# Side-chain swaps in a minibinder against a ferritin-like protein

The target, a ferritin-like domain-containing protein from Bacillota: MWAYNTALNLIREALQSERNDELKFNYLIENAPTQEEKDIITTIRDDERLNRQWYRDIYKFYTNEEVENNNGGEFTEPDSFLDGIKSSIFESLFAMQRSRIIREGLPSRFIRDIVLRILTDEMKHATEYNYILSINSLNSNLG

The starting minibinder, 67 residues long: MPLTKEEMLEILRAKAREAKFSPEVFEFLKASVEANAGPDGILDAKLSNYVKFMIGFAGKEEINRNQ

Computed backbone of the complex, before any changes:
């Protein structure tokens, strides 16, 4: 079924971006101006690690294969913390839409509910990144 | 807390009996336990917490579905 194969390919893509995702989190956490922002971004990173474990287990369950780590291309550091936050908003929104397509292609109601949880996490993350963007604008104005 | 694969499988079996897991749910969770154990047969603390969370999540979903 094409939807099933599409879902598995998208899971594979999400897992193969792990190295670059982790490098970006390291950059954002290191460069966040306040402890509040560092804590939020760390929580997002931990959520993404959990979500990759769920995807890893789902992929292994259906294919009986591990996802091979490719280098995912070279990591390009964001031009600034704020540029990194802005791009992370849209990456979370893309990941939310990707999770919807993954969910639509998987046959198990239980596994579809796991992917729905991943989808809602990505909505939460996009909102959290927007909050960080907002408080950076506010802190600059109060400065 | 780290758990052995067998300790986690016992947790899974107990929850499966309690919540009456379908074969599909049981097989997925069993595969998750096996895939997340290291070569020494141990799930480290983070992986143990992850698998316990998933078993608990499945328990709630199966109880609701059966009622």
């Amino acid at each position: 079924m094409w939807a099933y194969n599409t879902a598995l390919n998208l899971i594979r893509e999400a897992l193969q971006s792990e190295r670059n995702d982790e490098l970006k989190f390291n950059y954002l956490i290191e460069n966040a101006p306040t402890q509040e922002e560092k804590d939020i971004i760390t929580t997002i990173r931990d959520d993404e690690r959990l979500n990759r474990q769920w995807y890893r287990d789902i992929y292994k369950f259906y294919t009986n294969e591990e996802v091979e780590n490719n280098n995912g291309g070279e990591f390009t550091e964001p031009d600034s913390f704020l540029d990194g936050i802005k791009s992370s908003i849209f990456e979370s929104l893309f990941a939310m839409q990707r999770s919807r397509i993954i969910r639509e292609g998987l046959p198990s109601r239980f596994i579809r509910d796991i992917v729905l949880r991943i989808l809602t996490d990505e909505m939460k993350h996009a909102t959290e990144y927007n909050y960080i963007l907002s408080i950076n604008s506010l802190n600059s104005n109060l400065g | 807390m780290p758990l052995t694969k067998e300790e986690m499988l016992e947790i899974l079996r107990a929850k499966a009996r309690e919540a009456k897991f379908s074969p599909e749910v049981f097989e997925f969770l069993k595969a998750s336990v096996e895939a997340n154990a290291g070569p020494d047969g141990i799930l480290d603390a983070k992986l143990s917490n992850y698998v316990k969370f998933m078993i608990g999540f499945a328990g709630k979903e199966e109880i609701n579905r059966n009622q």

The site spans two mostly helical stretches of the target. Its hydrophobic residues, L50, W54, I58, F61, F110, I111 and I114, lie among polar Q53 and S108, acidic D57 and D113, and basic R109 and R117. The binder faces them with helices 2 and 3.

All structures and outcomes here are computed, not measured. Each trial alters the template, the best design so far, and is compared with it.

## Helix 2 and the aromatic contacts

Trial 1. Is the E24K, S32N variant worth pursuing for binding?

Prediction: No, it binds far worse. In the template, binder E24 hydrogen-bonds to target S108, and binder S32 to target D57. The variant has no reliable placement, so the charge reversal, the larger amide or both could be responsible.

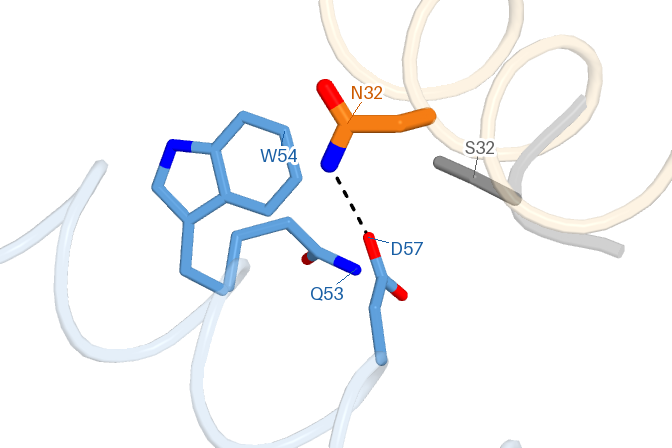
S32N beside target Q53, W54 and D57, with the old side chain gray, the new one orange and target residues blue. These views use one predicted model apiece and draw its polar contacts as dashes; the discussion ignores those that don't recur across predictions.

Trial 2. How does F28I with L29F rate as a change to binding?

Prediction: Very harmful, most likely. Binder F28 rests against target D57, I58, F61, F110, I111 and I114, while binder L29 only grazes F110. No clear bound arrangement emerges. Isoleucine may fill the ring's space poorly, but the swaps are not tested apart.

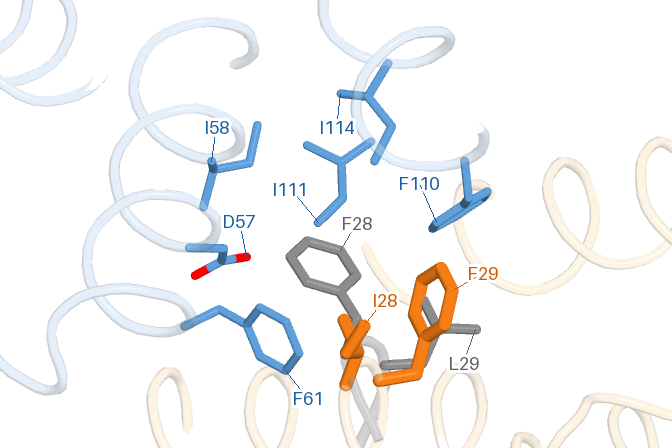
F28I and L29F, overlaid on the template's pose, with target D57, I58, F61, F110, I111 and I114.

Trial 3. After Y50F and R65L, does the binder attach better than before?

Prediction: No, it attaches less well. On helix 3, binder Y50 hydrogen-bonds to target D57 and the backbone of Q53, and binder R65 touches target R109. Losing the tyrosine hydroxyl is a plausible cause, though the second swap and an uncertain pose leave this open.

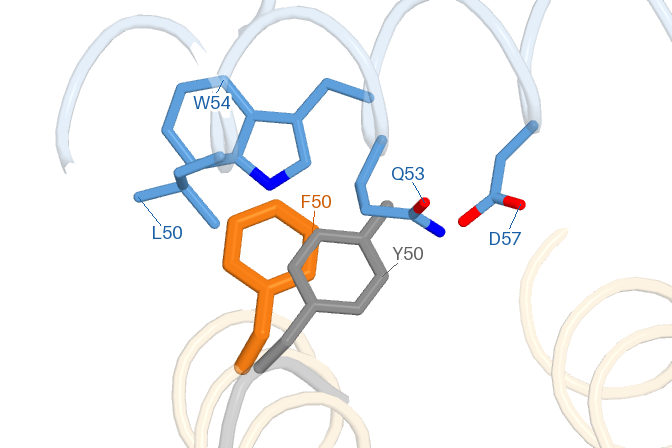
Y50F, overlaid on the template's pose, with target L50, Q53, W54 and D57.

## Around target Q53, W54 and F110

Trial 4. Is N36S with L47K a favourable change for binding?

Prediction: Neutral, and the template stays. Binder N36 hydrogen-bonds to target Q53 and D57, whereas the shorter serine makes no lasting contact. Binder K47 replaces leucine's packing against target Q53 with a hydrogen bond, perhaps offsetting that loss.

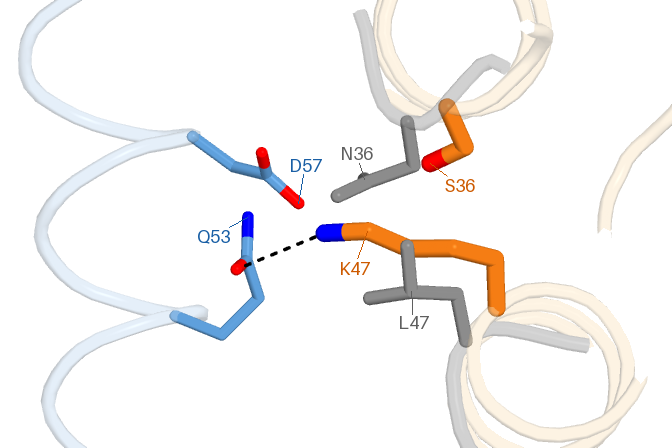
N36S and L47K with target Q53 and D57.

Trial 5. Do M54Q and R65Y bring about stronger binding than the template's?

Prediction: Yes, far stronger, and both swaps carry forward. Binder Q54 keeps methionine's contact with target W54 and adds a hydrogen bond to D57. Binder Y65 still lies against target R109, without arginine's like charge. Either swap could explain the gain.

Elsewhere, binder E62 forms a salt bridge with target R109, and binder F53 reaches target L50. Binder Y50 trades packing against target W54 for a hydrogen bond to its backbone, and binder N36 loses its bond to target Q53.

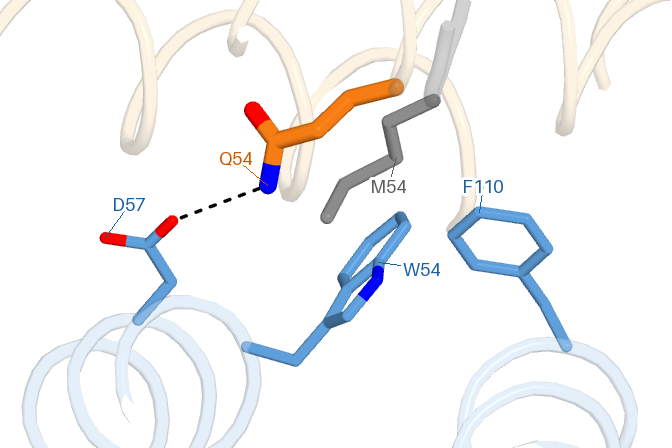
M54Q with target W54, D57 and F110.

Trial 6. Is the L47I, A58M variant worth pursuing?

Prediction: No, it binds far worse. Binder L47 now only brushes target Q53, while binder A58 sits against target F110. Methionine may be too large there, but the variant cannot be placed with confidence and neither swap is isolated.

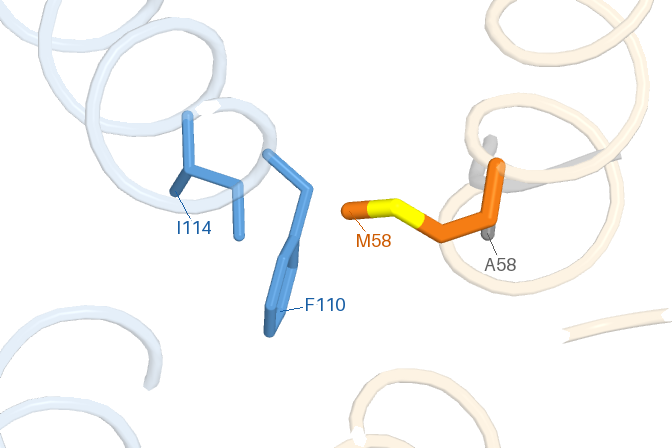
A58M with target F110 and I114.

Trial 7. How does F53M with G59A rate for binding?

Prediction: Beneficial, most likely, and both join the template. Binder F53 touches target L50 and W54, and methionine keeps the W54 contact. Binder position 59 has no steady partner before or after. The contacts do not explain the gain; methionine's flexibility or alanine's preference for helices might.

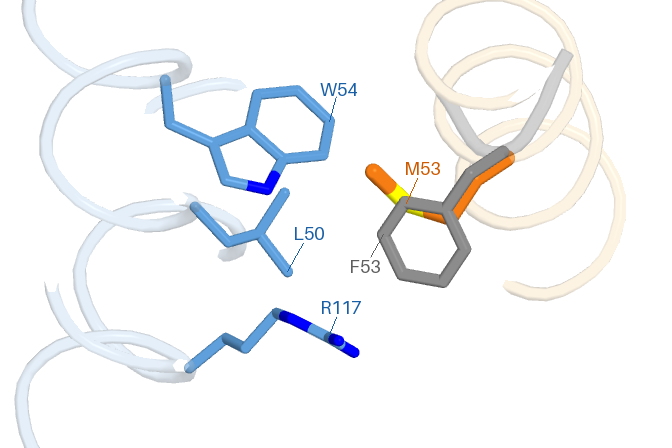
F53M with target L50, W54 and R117.

Trial 8. After V25M and Y65W, does the binder attach better?

Prediction: No, about as before, so neither is kept. Binder M25 meets target F110 as valine does, while binder W65 loses tyrosine's hold on target R109. Added packing, of binder L29 on target F110 and binder M53 on target L50, may compensate.

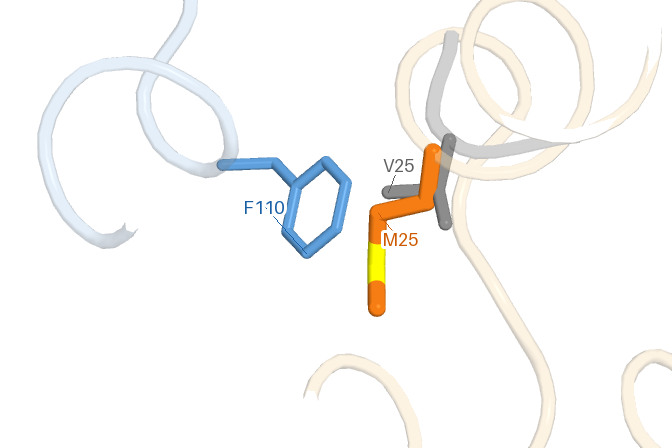
V25M with target F110.

## Around target D57 and D113

Trial 9. Is S32K a favourable change for binding?

Prediction: No, strongly unfavourable. Binder S32 hydrogen-bonds to target D57, and the lysine variant finds no dependable pose. Although its charge complements aspartate, lysine is probably too long for this spot.

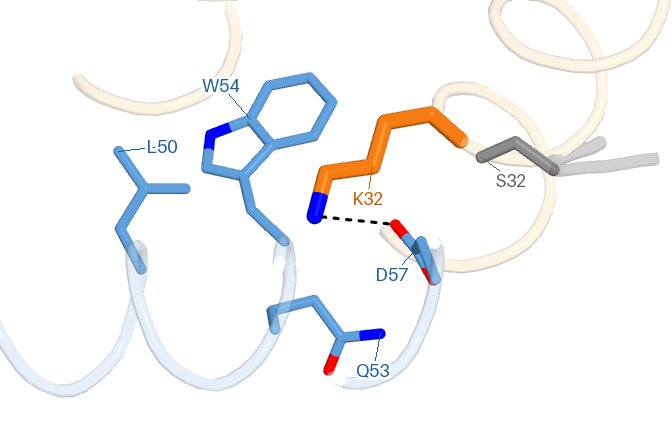
S32K with target L50, Q53, W54 and D57.

Trial 10. Do N36D and L47E bring about stronger binding?

Prediction: No, binding weakens greatly. In the template, binder N36 hydrogen-bonds to target D57, and binder L47 skims target Q53. New carboxylates near D57 could repel it, although the variant's placement is too uncertain to show this.

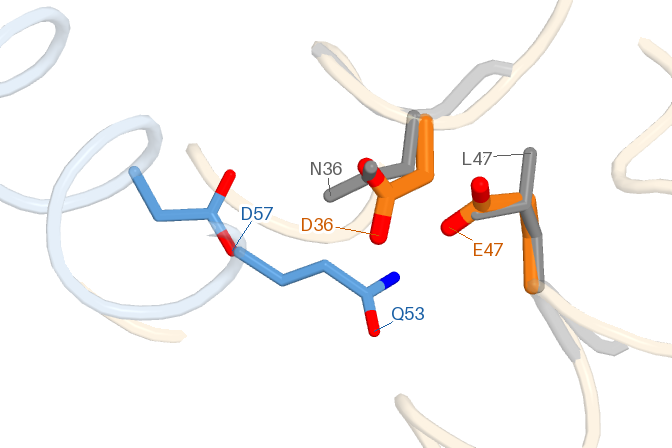
N36D and L47E, overlaid on the template's pose, with target Q53 and D57.

Trial 11. Is the E61K variant worth pursuing?

Prediction: Yes, it binds better and becomes the template. Binder E61 holds a negative charge against target D113. Lysine keeps the contact with the opposite charge, and binder Y65 gains a hydrogen bond to D113. No salt bridge appears, so relief of repulsion is a likely explanation.

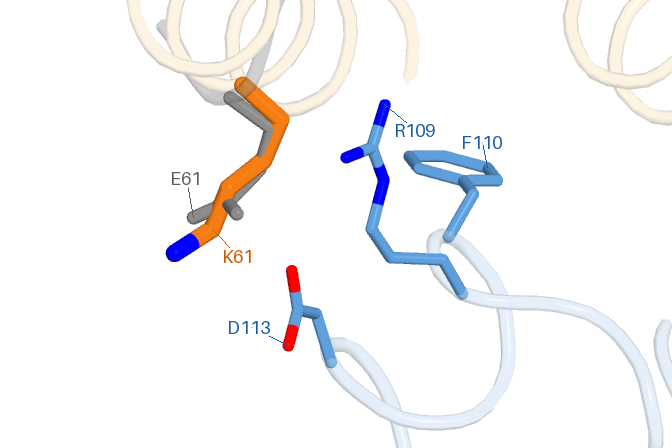
E61K with target R109, F110 and D113.

Trial 12. How does S32A rate for binding?

Prediction: Very harmful, most likely. Binder A32 touches target D57 but cannot make serine's hydrogen bond, and binder F28 loses contact with target W54. Together with the lysine and asparagine variants, this suggests the position needs both small size and a hydroxyl.

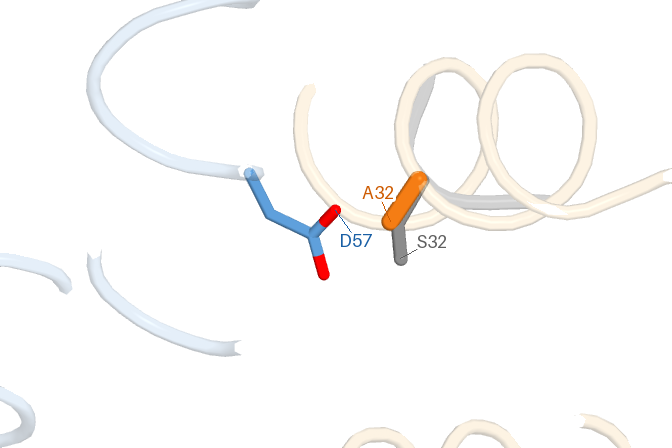
S32A with target D57.

Trial 13. After Y50L and K61P, does the binder attach better?

Prediction: No, it attaches far less well. Leucine still meets target L50 and Q53 but loses tyrosine's hydrogen bonds to target D57 and the backbone of Q53 and W54. Proline gives up the contact with target D113 and may distort helix 3. Packing against target S108, I114 and W54 also thins elsewhere. Both swaps may contribute.

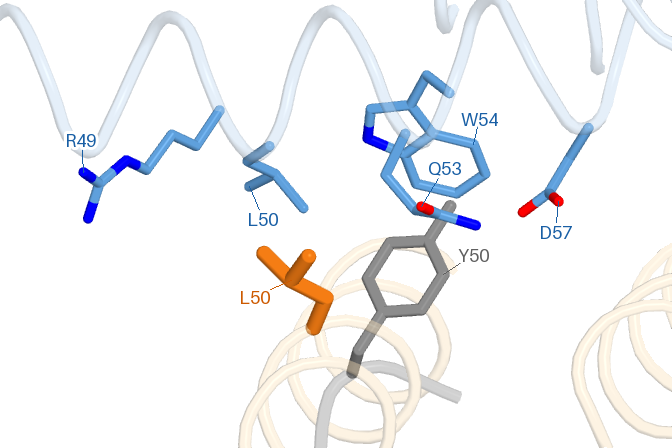
Y50L with target R49, L50, Q53, W54 and D57.

Trial 14. Is Y50R a favourable change for binding?

Prediction: No, strongly unfavourable. Binder R50 still touches target L50 but makes none of tyrosine's hydrogen bonds, and it brings positive charge close to target R49 and R56. Binder K46 also nears target R49. Lost bonds, probably compounded by repulsion, would fit the other results at this position.

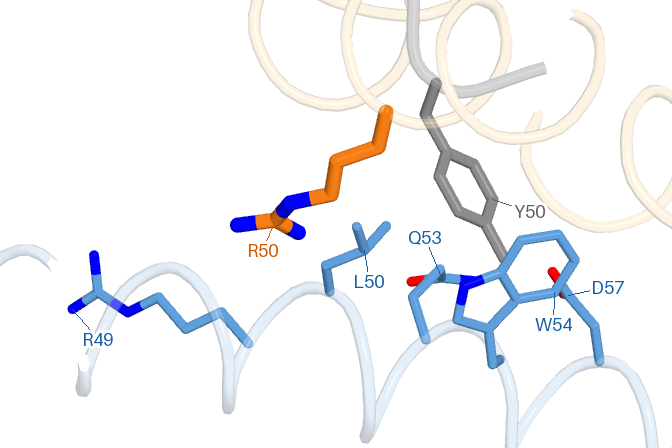
Y50R with target R49, L50, Q53, W54 and D57.

Trial 15. Do Q54E and K61E bring about stronger binding?

Prediction: No, binding weakens greatly. Binder E54 stays against target W54 but confronts D57 with a like charge instead of a hydrogen bond. Binder E61 again faces acidic target D113, undoing trial 11. Binder F28 and Y50 also lose their contacts with target W54. Repulsion at both aspartates is a reasonable inference.

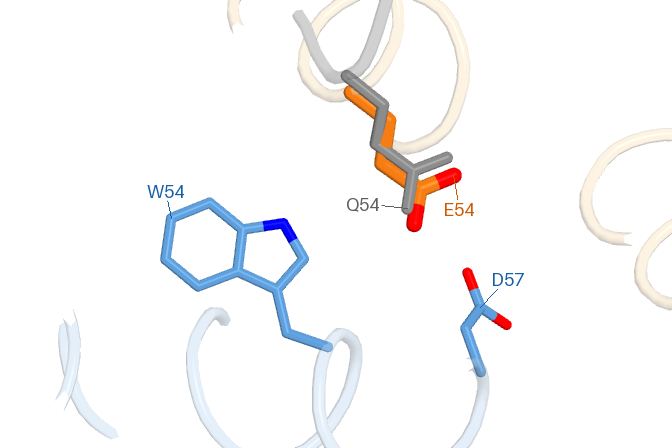
Q54E with target W54 and D57.

## The borders of the hydrophobic patch

Trial 16. Is the A31T variant worth pursuing?

Prediction: Not for binding, which is about unchanged, so alanine stays. On helix 2, binder T31 keeps alanine's contact with target F61 and also reaches K60. That extra contact seems to add little.

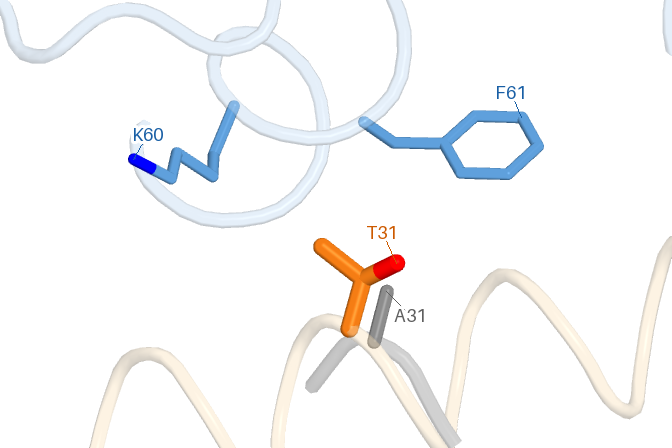
A31T with target K60 and F61.

Trial 17. How does S22T with F57Y rate for binding?

Prediction: Neutral, most likely, and neither is kept. Binder position 22, in a loop, makes no steady contact either way. Binder Y57 retains phenylalanine's packing against target W54 and F110 but loses I114. The remaining aromatic contacts may suffice.

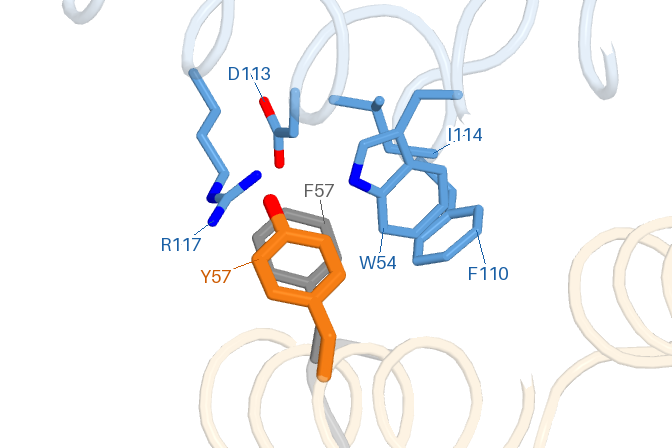
F57Y with target W54, F110, D113, I114 and R117.

## The interface as a whole

The best design carries F53M, M54Q, G59A, E61K and R65Y, and is predicted to bind far better than the start, with a confidently modelled interface.

Its sequence: MPLTKEEMLEILRAKAREAKFSPEVFEFLKASVEANAGPDGILDAKLSNYVKMQIGFAAKKEINYNQ

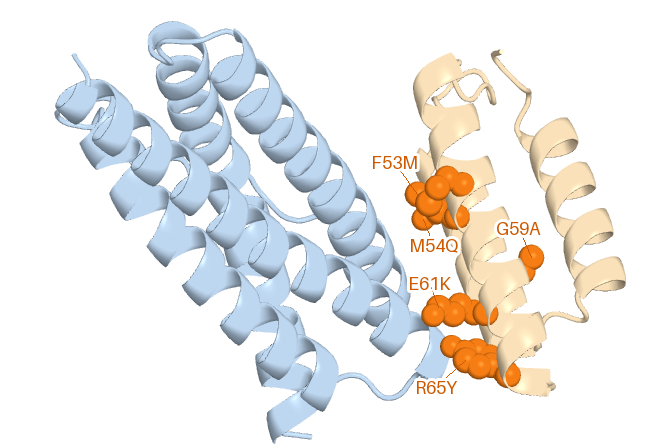
The final complex, with the target pale blue, the binder pale orange and side chains that differ from the start as orange spheres.

The predictions favour a binder that surrounds target D57 with neutral hydrogen-bond donors: a small serine at 32, tyrosine at 50, and amides at 36 and 54. Single swaps support S32 and Y50 most directly, while N36 appears replaceable when L47K accompanies its change to serine.

They also favour covering the hydrophobic patch with binder F28, an aromatic ring at 57, methionine at 53 and a small residue at 58, though this evidence comes from paired swaps. Near target R109 and D113, the preferred binder residues are lysine at 61 and an uncharged aromatic at 65.

The changes to avoid, by these predictions, are acids facing target D57 or D113, arginine at binder position 50, and any swap that lengthens binder S32 or removes its hydroxyl.